# Designing an antibody Fv against a stress-response A/B barrel protein

The target is a stress-response A/B barrel domain-containing protein from Rubrobacteraceae, possibly a single domain of it.

Target sequence: MVDHLVLFTVKGDARAEDVEDLLASLQGLKKEIPDVIDLSVGENFSERAQGYTHGLFARFRTVDDLRSYISHPEHLAVVEKLDALTTGRLVVDYDHEL

Starting Fv, numbered sequentially along each chain: VH: EVQLQESGPGLAKPSQTLSLTCSVTGSSITSGAWNWIRKFPGNKLEYMGYIRSGGITNYNPSLKSQISITRDTSKNHYYLQLNSVTTEDTATYYCARLLFYYRSFYVWGTGTTVTVSS VL: DIVLTQSPASLPVSLGQRATISCRASKSLSLDGRNILHWYQQKPGQPPKPLIYLAEYLESGVPARFSGSGSGTDFTLNIHPVEEEDAATYYCQHFLEGQSTFGGGTKLEIK

The two are predicted to dock like this:
Amino acid sequence: MVDHLVLFTVKGDARAEDVEDLLASLQGLKKEIPDVIDLSVGENFSERAQGYTHGLFARFRTVDDLRSYISHPEHLAVVEKLDALTTGRLVVDYDHEL
Amino acid sequence: EVQLQESGPGLAKPSQTLSLTCSVTGSSITSGAWNWIRKFPGNKLEYMGYIRSGGITNYNPSLKSQISITRDTSKNHYYLQLNSVTTEDTATYYCARLLFYYRSFYVWGTGTTVTVSS
Amino acid sequence: DIVLTQSPASLPVSLGQRATISCRASKSLSLDGRNILHWYQQKPGQPPKPLIYLAEYLESGVPARFSGSGSGTDFTLNIHPVEEEDAATYYCQHFLEGQSTFGGGTKLEIK
Repeated sequence: MVDHLVLFTVKGDARAEDVEDLLASLQGLKKEIPDVIDLSVGENFSERAQGYTHGLFARFRTVDDLRSYISHPEHLAVVEKLDALTTGRLVVDYDHEL
Repeated sequence: EVQLQESGPGLAKPSQTLSLTCSVTGSSITSGAWNWIRKFPGNKLEYMGYIRSGGITNYNPSLKSQISITRDTSKNHYYLQLNSVTTEDTATYYCARLLFYYRSFYVWGTGTTVTVSS
Repeated sequence: DIVLTQSPASLPVSLGQRATISCRASKSLSLDGRNILHWYQQKPGQPPKPLIYLAEYLESGVPARFSGSGSGTDFTLNIHPVEEEDAATYYCQHFLEGQSTFGGGTKLEIK
């Protein structure tokens, strides 16, 4: 199993409606991309956030499935929204046997 | 497009439990934080608390012995219960959505006024 | 608890002039380079309307004659030029340390 963690920071001038659309689009990738075992995205409620406003979790069977997801047209379309609305992101990918 | 609407009894008697409903459309209450705020007759605003994902609550410490916030995710409603009310609880009650990433109340309901008198 | 102190409590102003409303916090409202201080406008019979968030950003549909500034503990809402429709009560708000508090309000009145 491979878990894909993404922390991202929404721009201070981003409109709430556009951020809601981004989050809905990210959540929708679970249904649109068969390789996704599980996916969640949400607002960071911690005050120990180091400026990251949101987190995304996704799970895949293999590294090759993760790579396929990253290059998938549906994912690339959502990344365009993400790039327009955020100032940065941090990615952690790791293996496990859960 | 997110809309919130409060409903409640309008009148309550001292020592009763006040029960209010917030009906939410345009977003699921299973994500984000959903709040109660009240305005007293003197125009002071008081934050009361929220319910967020997983049914986790956060209450104003001054209300902790009286307040309960619950939800019904199938109806997309959340509720305020305030036990043992007094005339000091006379206020206009608002529900509101908190955006955690700004920590601001982005959308408010229209408010419902509750008068507590004998 | 973080206390927000607004001044003045009542602000009479002539049409076309500048209105300046102060909000002071008992602790810094800075979190990760952002000022967690928001402004709301409330007219009689209406709910509070979001006006300015993160001290400086205008909410959608808010006229450019509204502006917010400040950092740390001292914040200001400016309205210039003041129009008749601006008669309202204005509140500052924070949400830090697991709690939210509001300022006591500033009632803007047109002379």

Every structure here is computed, and every gain, loss or tie is an estimate rather than a measurement.

## Light-chain loops and the base of CDR-H3

Does predicted binding get better or worse with H:L98F + L:G98L, where H: and L: mark the binder's heavy and light chains? Worse, most likely. H:Leu98 grazes the target's Glu43 (target residues carry no prefix), but phenylalanine makes no lasting contact. L:Leu98 only brushes Glu47, as glycine does, and L:Arg34 loses its hydrogen bond to the Val10 backbone. The starting Fv remains the template, the design to beat.

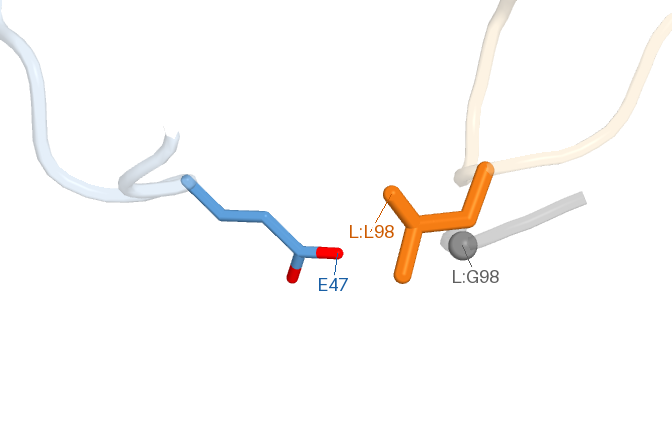
L:G98L beside Glu47, with the old side chain gray, the new one orange and target residues blue. The close-ups each come from a single predicted structure, whose polar contacts are dashed; some don't hold up in repeat predictions, and the text doesn't count them.

If we introduce L:L54Y, should we expect improvement? No, expect a decline. Leucine in CDR-L2 lightly touches Gly12, while tyrosine finds no steady partner. H:Tyr102 trades a backbone bond at Lys11 for one at Ala16, and H:Arg103 loses contacts with Phe45 and Glu47, suggesting that the larger ring unsettles CDR-H3.

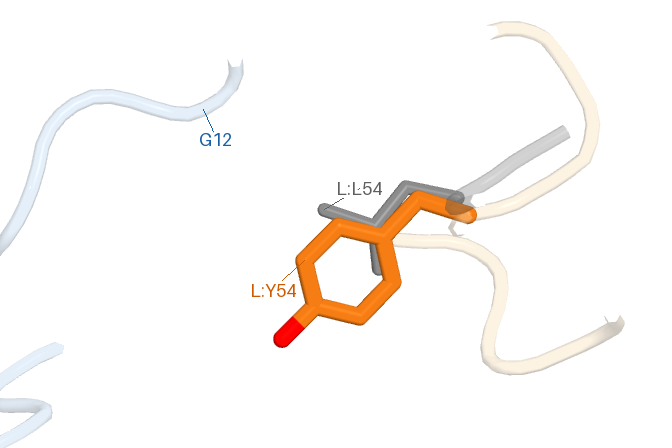
L:L54Y near Gly12.

Does H:R97N + L:F95Y outperform the template in predicted binding? No, it falls far short. H:Arg97 forms a salt bridge with Glu20, and L:Phe95 skims Glu47. The variant has no reliable modelled placement on the target. Losing the charge pair is a plausible cause, but the swaps cannot be separated.

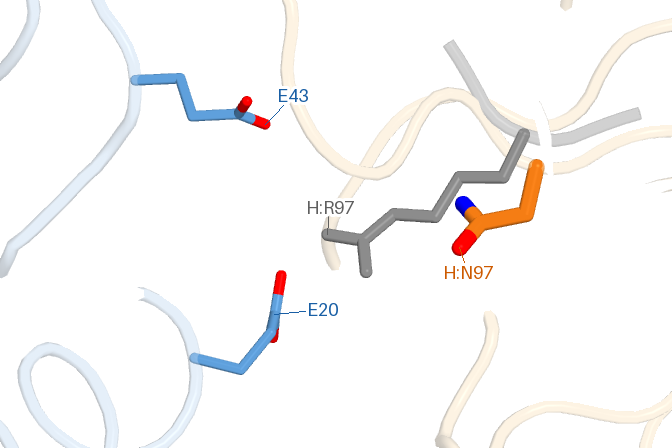
H:R97N, overlaid on the template's pose, with Glu20 and Glu43.

## CDR-H3 between helix and strand

Is modelled binding stronger or weaker with H:Y106W? Stronger, and this design becomes the template. Tyrosine rests against Ala16, while tryptophan also covers Glu17 and Glu20 on the same helix. A broad, largely nonpolar ring may suit the alanine and the glutamates' carbon stems.

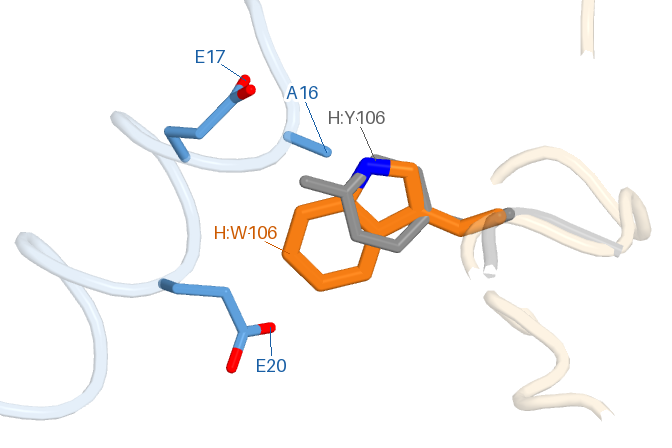
H:Y106W against Ala16, Glu17 and Glu20.

Should we expect H:F100W to help? No, expect no meaningful change. Either ring lies against Glu43 and Phe45, and the backbone hydrogen bond to Glu43 persists. Tryptophan finds no new partner, and the template keeps phenylalanine.

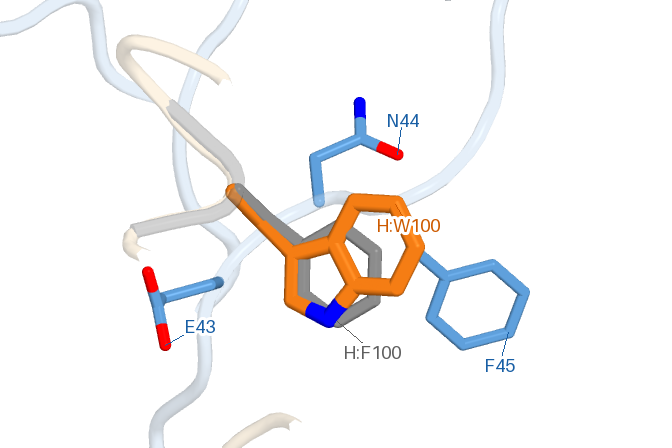
H:F100W beside Glu43, Asn44 and Phe45.

Does H:Y102R + L:E97N beat the template? Yes, it is predicted to, and both swaps carry forward. H:Tyr102 hydrogen-bonds to the backbone at Lys11 and Ala14; arginine keeps the Ala14 bond and leans on Ala16. L:Asn97 only grazes Glu47, where glutamate made a backbone hydrogen bond. H:Tyr101 gains a backbone bond to Glu43, and L:Ser60 bonds to Glu17. A more positive binder may suit this acidic surface, but neither swap can be credited alone.

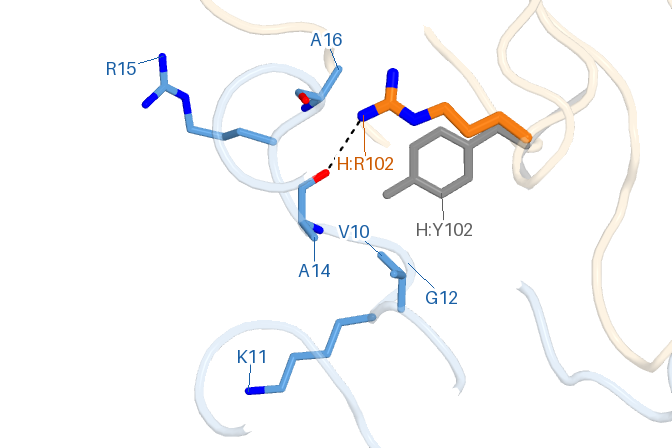
H:Y102R with Val10, Lys11, Gly12, Ala14, Arg15 and Ala16.

Does H:Y101R + H:R102A strengthen or weaken predicted binding? It weakens it sharply. H:Tyr101 nestles among Val10, Val19, Glu43, Thr53 and His54. Arginine reaches the Ala14 backbone but stops packing on Val19 and Glu43, while H:Ala102 gives up Ala14 and Ala16. A flexible, charged side chain probably fills this partly nonpolar site poorly, though the alanine may also cost.

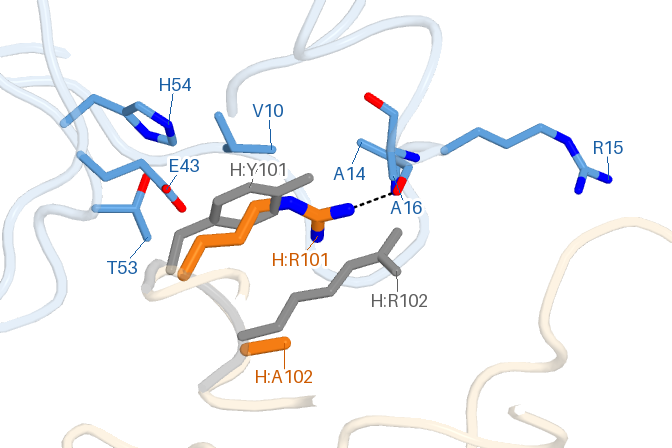
H:Y101R + H:R102A with Val10, Ala14, Ala16, Glu43, Thr53 and His54.

Would we expect H:R97P to improve the binder? No, expect a steep decline. Proline cannot replace the salt bridge to Glu20 and makes no steady contact. H:Tyr101 also loses Glu43, so both the missing charge and a reshaped loop may contribute.

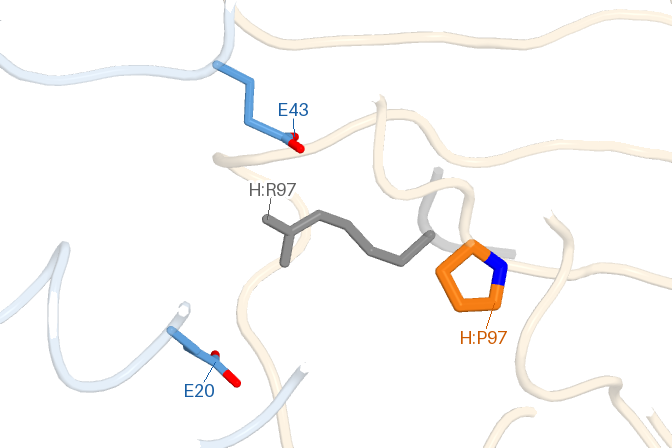
H:R97P near Glu20 and Glu43.

Does H:L99I + H:Y101M outperform the template? No, its predicted binding is far poorer. H:Leu99 lightly touches Ala16, Glu20 and Glu43, and isoleucine misses Glu20. Methionine preserves most of the tyrosine's contacts but not its packing on Glu43. Greasy bulk may be no substitute for the ring, though either swap could be responsible.

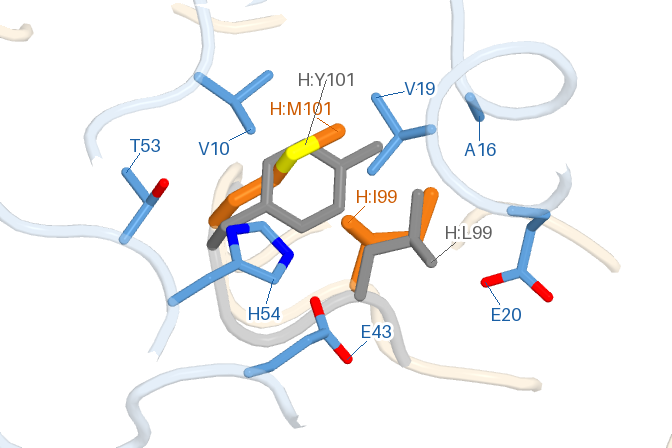
H:L99I + H:Y101M among Val10, Ala16, Val19, Glu20, Glu43, Thr53 and His54.

With H:L99T, does predicted affinity rise or fall? It most likely falls. Threonine brushes only Glu43, and H:Arg102 lets go of Ala14 and Ala16. Despite its light contacts, leucine may brace the loop against the helix.

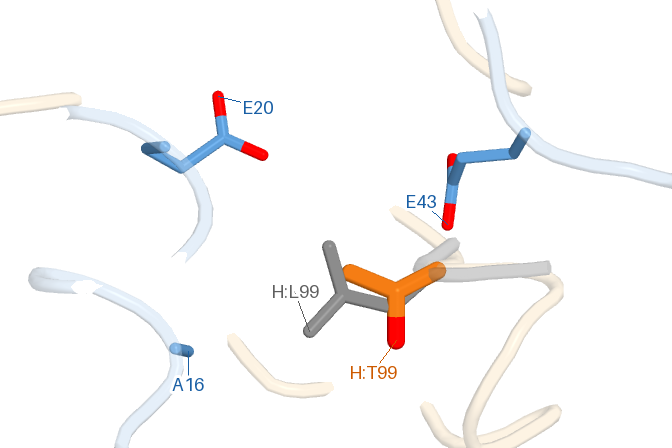
H:L99T near Ala16, Glu20 and Glu43.

## Around Phe45 and Glu47

If we make L:N97D, should we expect a gain? No, expect little change. Asparagine in CDR-L3 just reaches Glu47, and aspartate puts a like charge close to it. The repulsion seems tolerable here, perhaps because water screens it.

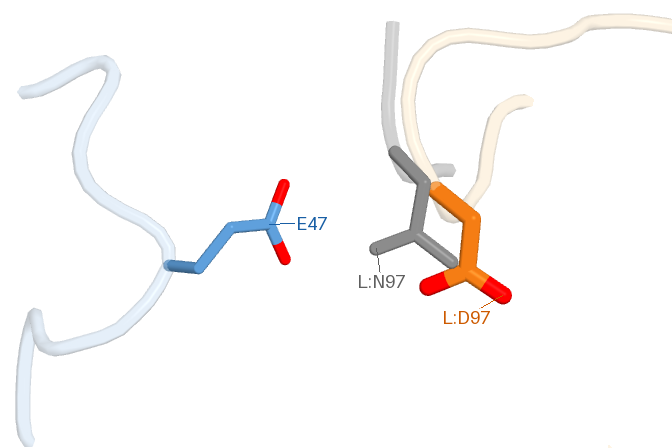
L:N97D beside Glu47.

Does H:R52L do better than the template? No, they are predicted to perform alike. Both side chains lie against Phe45, so this CDR-H2 position seems to need a carbon surface more than a charge. Contacts lost elsewhere, including H:Arg102 with Ala16, carry no evident cost.

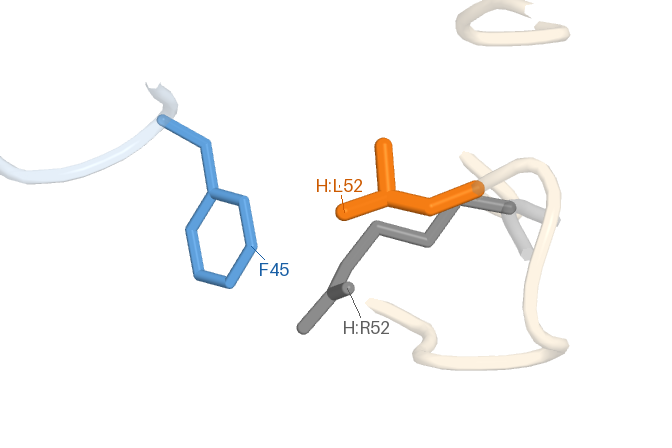
H:R52L against Phe45.

## The helix face and neighboring strands

Is computed binding tighter or looser with H:W106F? Most likely neither. Phenylalanine keeps Ala16 but gives up Glu17 and Glu20, so tryptophan's wider reach does not by itself explain its earlier gain. Lacking tyrosine's hydroxyl may be what helps both rings.

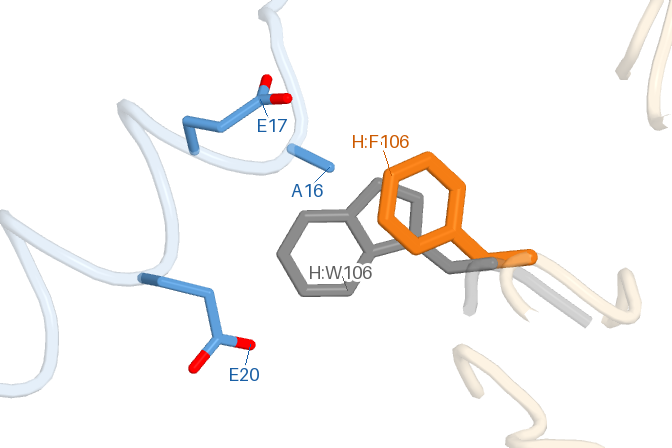
H:W106F with Ala16, Glu17 and Glu20.

Should we expect improvement from H:Y101L + L:Y53L? No, expect a large drop. H:Leu101 keeps Val10, Thr53 and His54 but no longer packs on Val19 or Glu43. Framework residue L:Tyr53 hydrogen-bonds to the backbone at Gly12 and Ala14, which leucine's side chain cannot do. Either loss could matter.

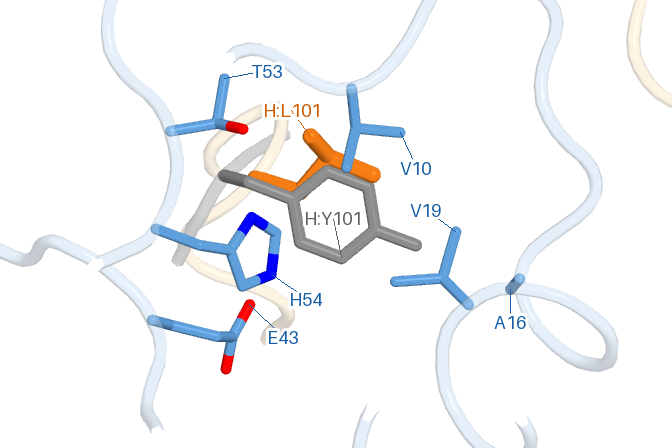
H:Y101L among Val10, Ala16, Val19, Glu43, Thr53 and His54.

Does H:L99S outperform the template? No, it lags far behind in the prediction. Serine retains only a faint touch on Glu43, and both H:Trp106 and L:Ser60 lose Glu17. A small polar residue probably supports the loop even less than threonine does.

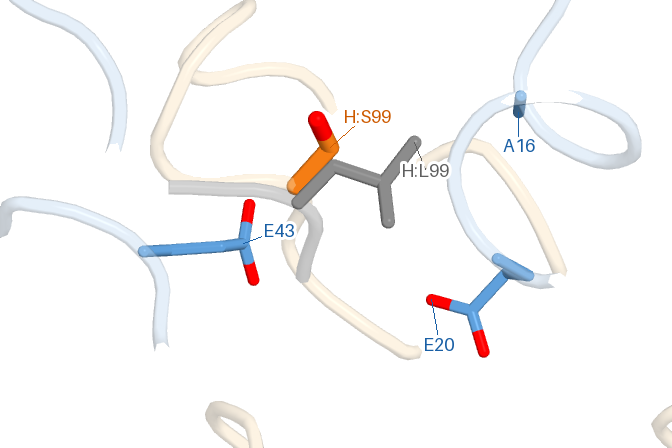
H:L99S near Ala16, Glu20 and Glu43.

Does predicted binding get better or worse with H:F100W, now alongside H:Y102R + L:E97N? Better, most likely, and this becomes the template. Tryptophan again keeps phenylalanine's contacts with Glu43 and Phe45. H:Arg103 gains packing on Glu47, while H:Tyr101 loses its backbone bond to Glu43. These shifts do not clearly explain the gain, but the earlier tie suggests that the swap's value depends on its neighbors.

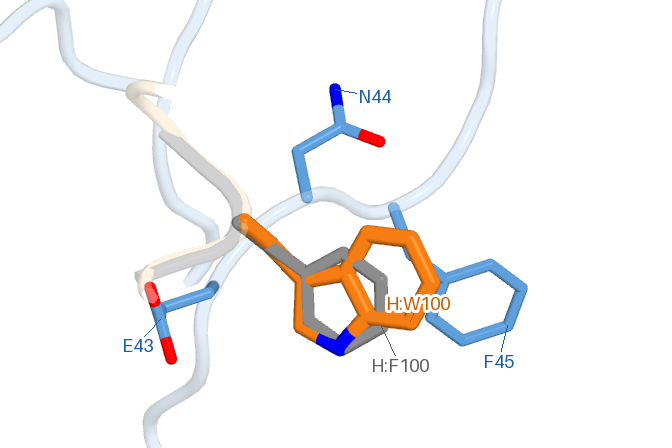
H:F100W with Glu43, Asn44 and Phe45.

Would we expect H:L99V + H:W106Y to help? No, expect a decline. Valine loses leucine's light touch on Ala16 and Glu20. Tyrosine adds a hydrogen bond to Glu17 but drops tryptophan's packing on Glu20. The result fits earlier trends at both positions without isolating either.

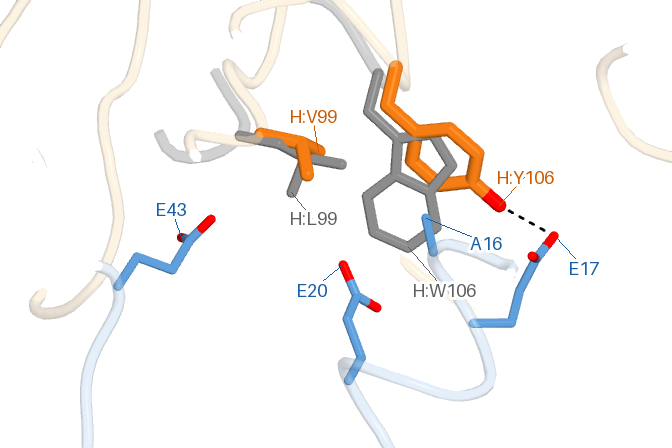
H:L99V + H:W106Y with Ala16, Glu17, Glu20 and Glu43.

## The Phe45 to Glu47 loop

Does H:R103D outperform the template? No, it is predicted to do far worse. Arginine hydrogen-bonds to the backbone of Phe45 and Ser46, lies along Glu47 and forms a salt bridge with it. Aspartate, short and negative, keeps none of this, which probably explains the drop. A new salt bridge from H:Arg97 to Glu43 does not compensate.

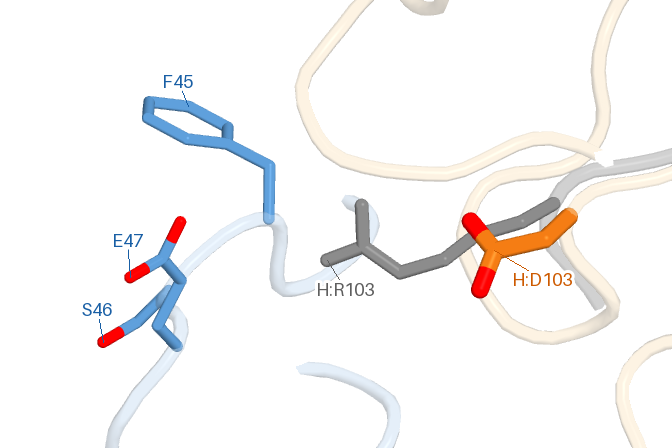
H:R103D beside Phe45, Ser46 and Glu47.

## What this target wants

The best design carries H:F100W + H:Y102R + H:Y106W + L:E97N. It is predicted to bind far better than the start, with a confidently modelled interface.

Its sequence: VH: EVQLQESGPGLAKPSQTLSLTCSVTGSSITSGAWNWIRKFPGNKLEYMGYIRSGGITNYNPSLKSQISITRDTSKNHYYLQLNSVTTEDTATYYCARLLWYRRSFWVWGTGTTVTVSS VL: DIVLTQSPASLPVSLGQRATISCRASKSLSLDGRNILHWYQQKPGQPPKPLIYLAEYLESGVPARFSGSGSGTDFTLNIHPVEEEDAATYYCQHFLNGQSTFGGGTKLEIK

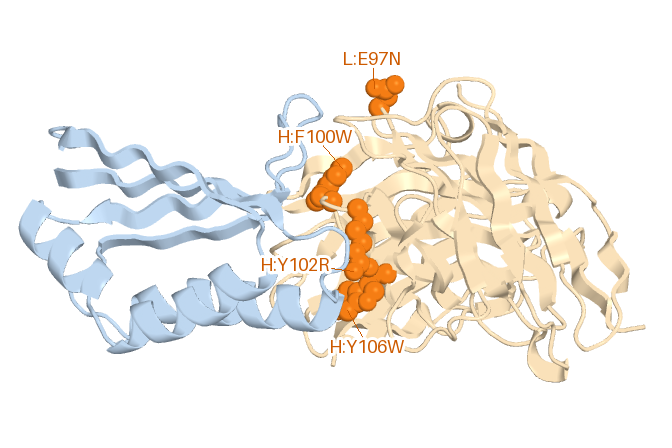
The final complex, with the target pale blue, the binder pale orange and side chains that differ from the start as orange spheres.

The predictions favor an interface carried by CDR-H3, with H:Arg97 paired to Glu20 and H:Arg103 to Glu47. They favor tryptophan at H:100 against Glu43 and Phe45, at least beside H:Arg102 and L:Asn97, and tryptophan or phenylalanine at H:106 over Ala16. They also support keeping H:Tyr101 in the site around Val10 and Val19, and L:Tyr53 along the Gly12 to Ala14 backbone, although both were only replaced alongside other swaps.

H:52 appears to accept arginine or leucine, and L:97 asparagine or aspartate. The predictions advise against removing the salt-bridging arginines, placing a negative charge at H:103, enlarging L:Leu54 to tyrosine, or giving H:99 a small or beta-branched side chain in place of leucine.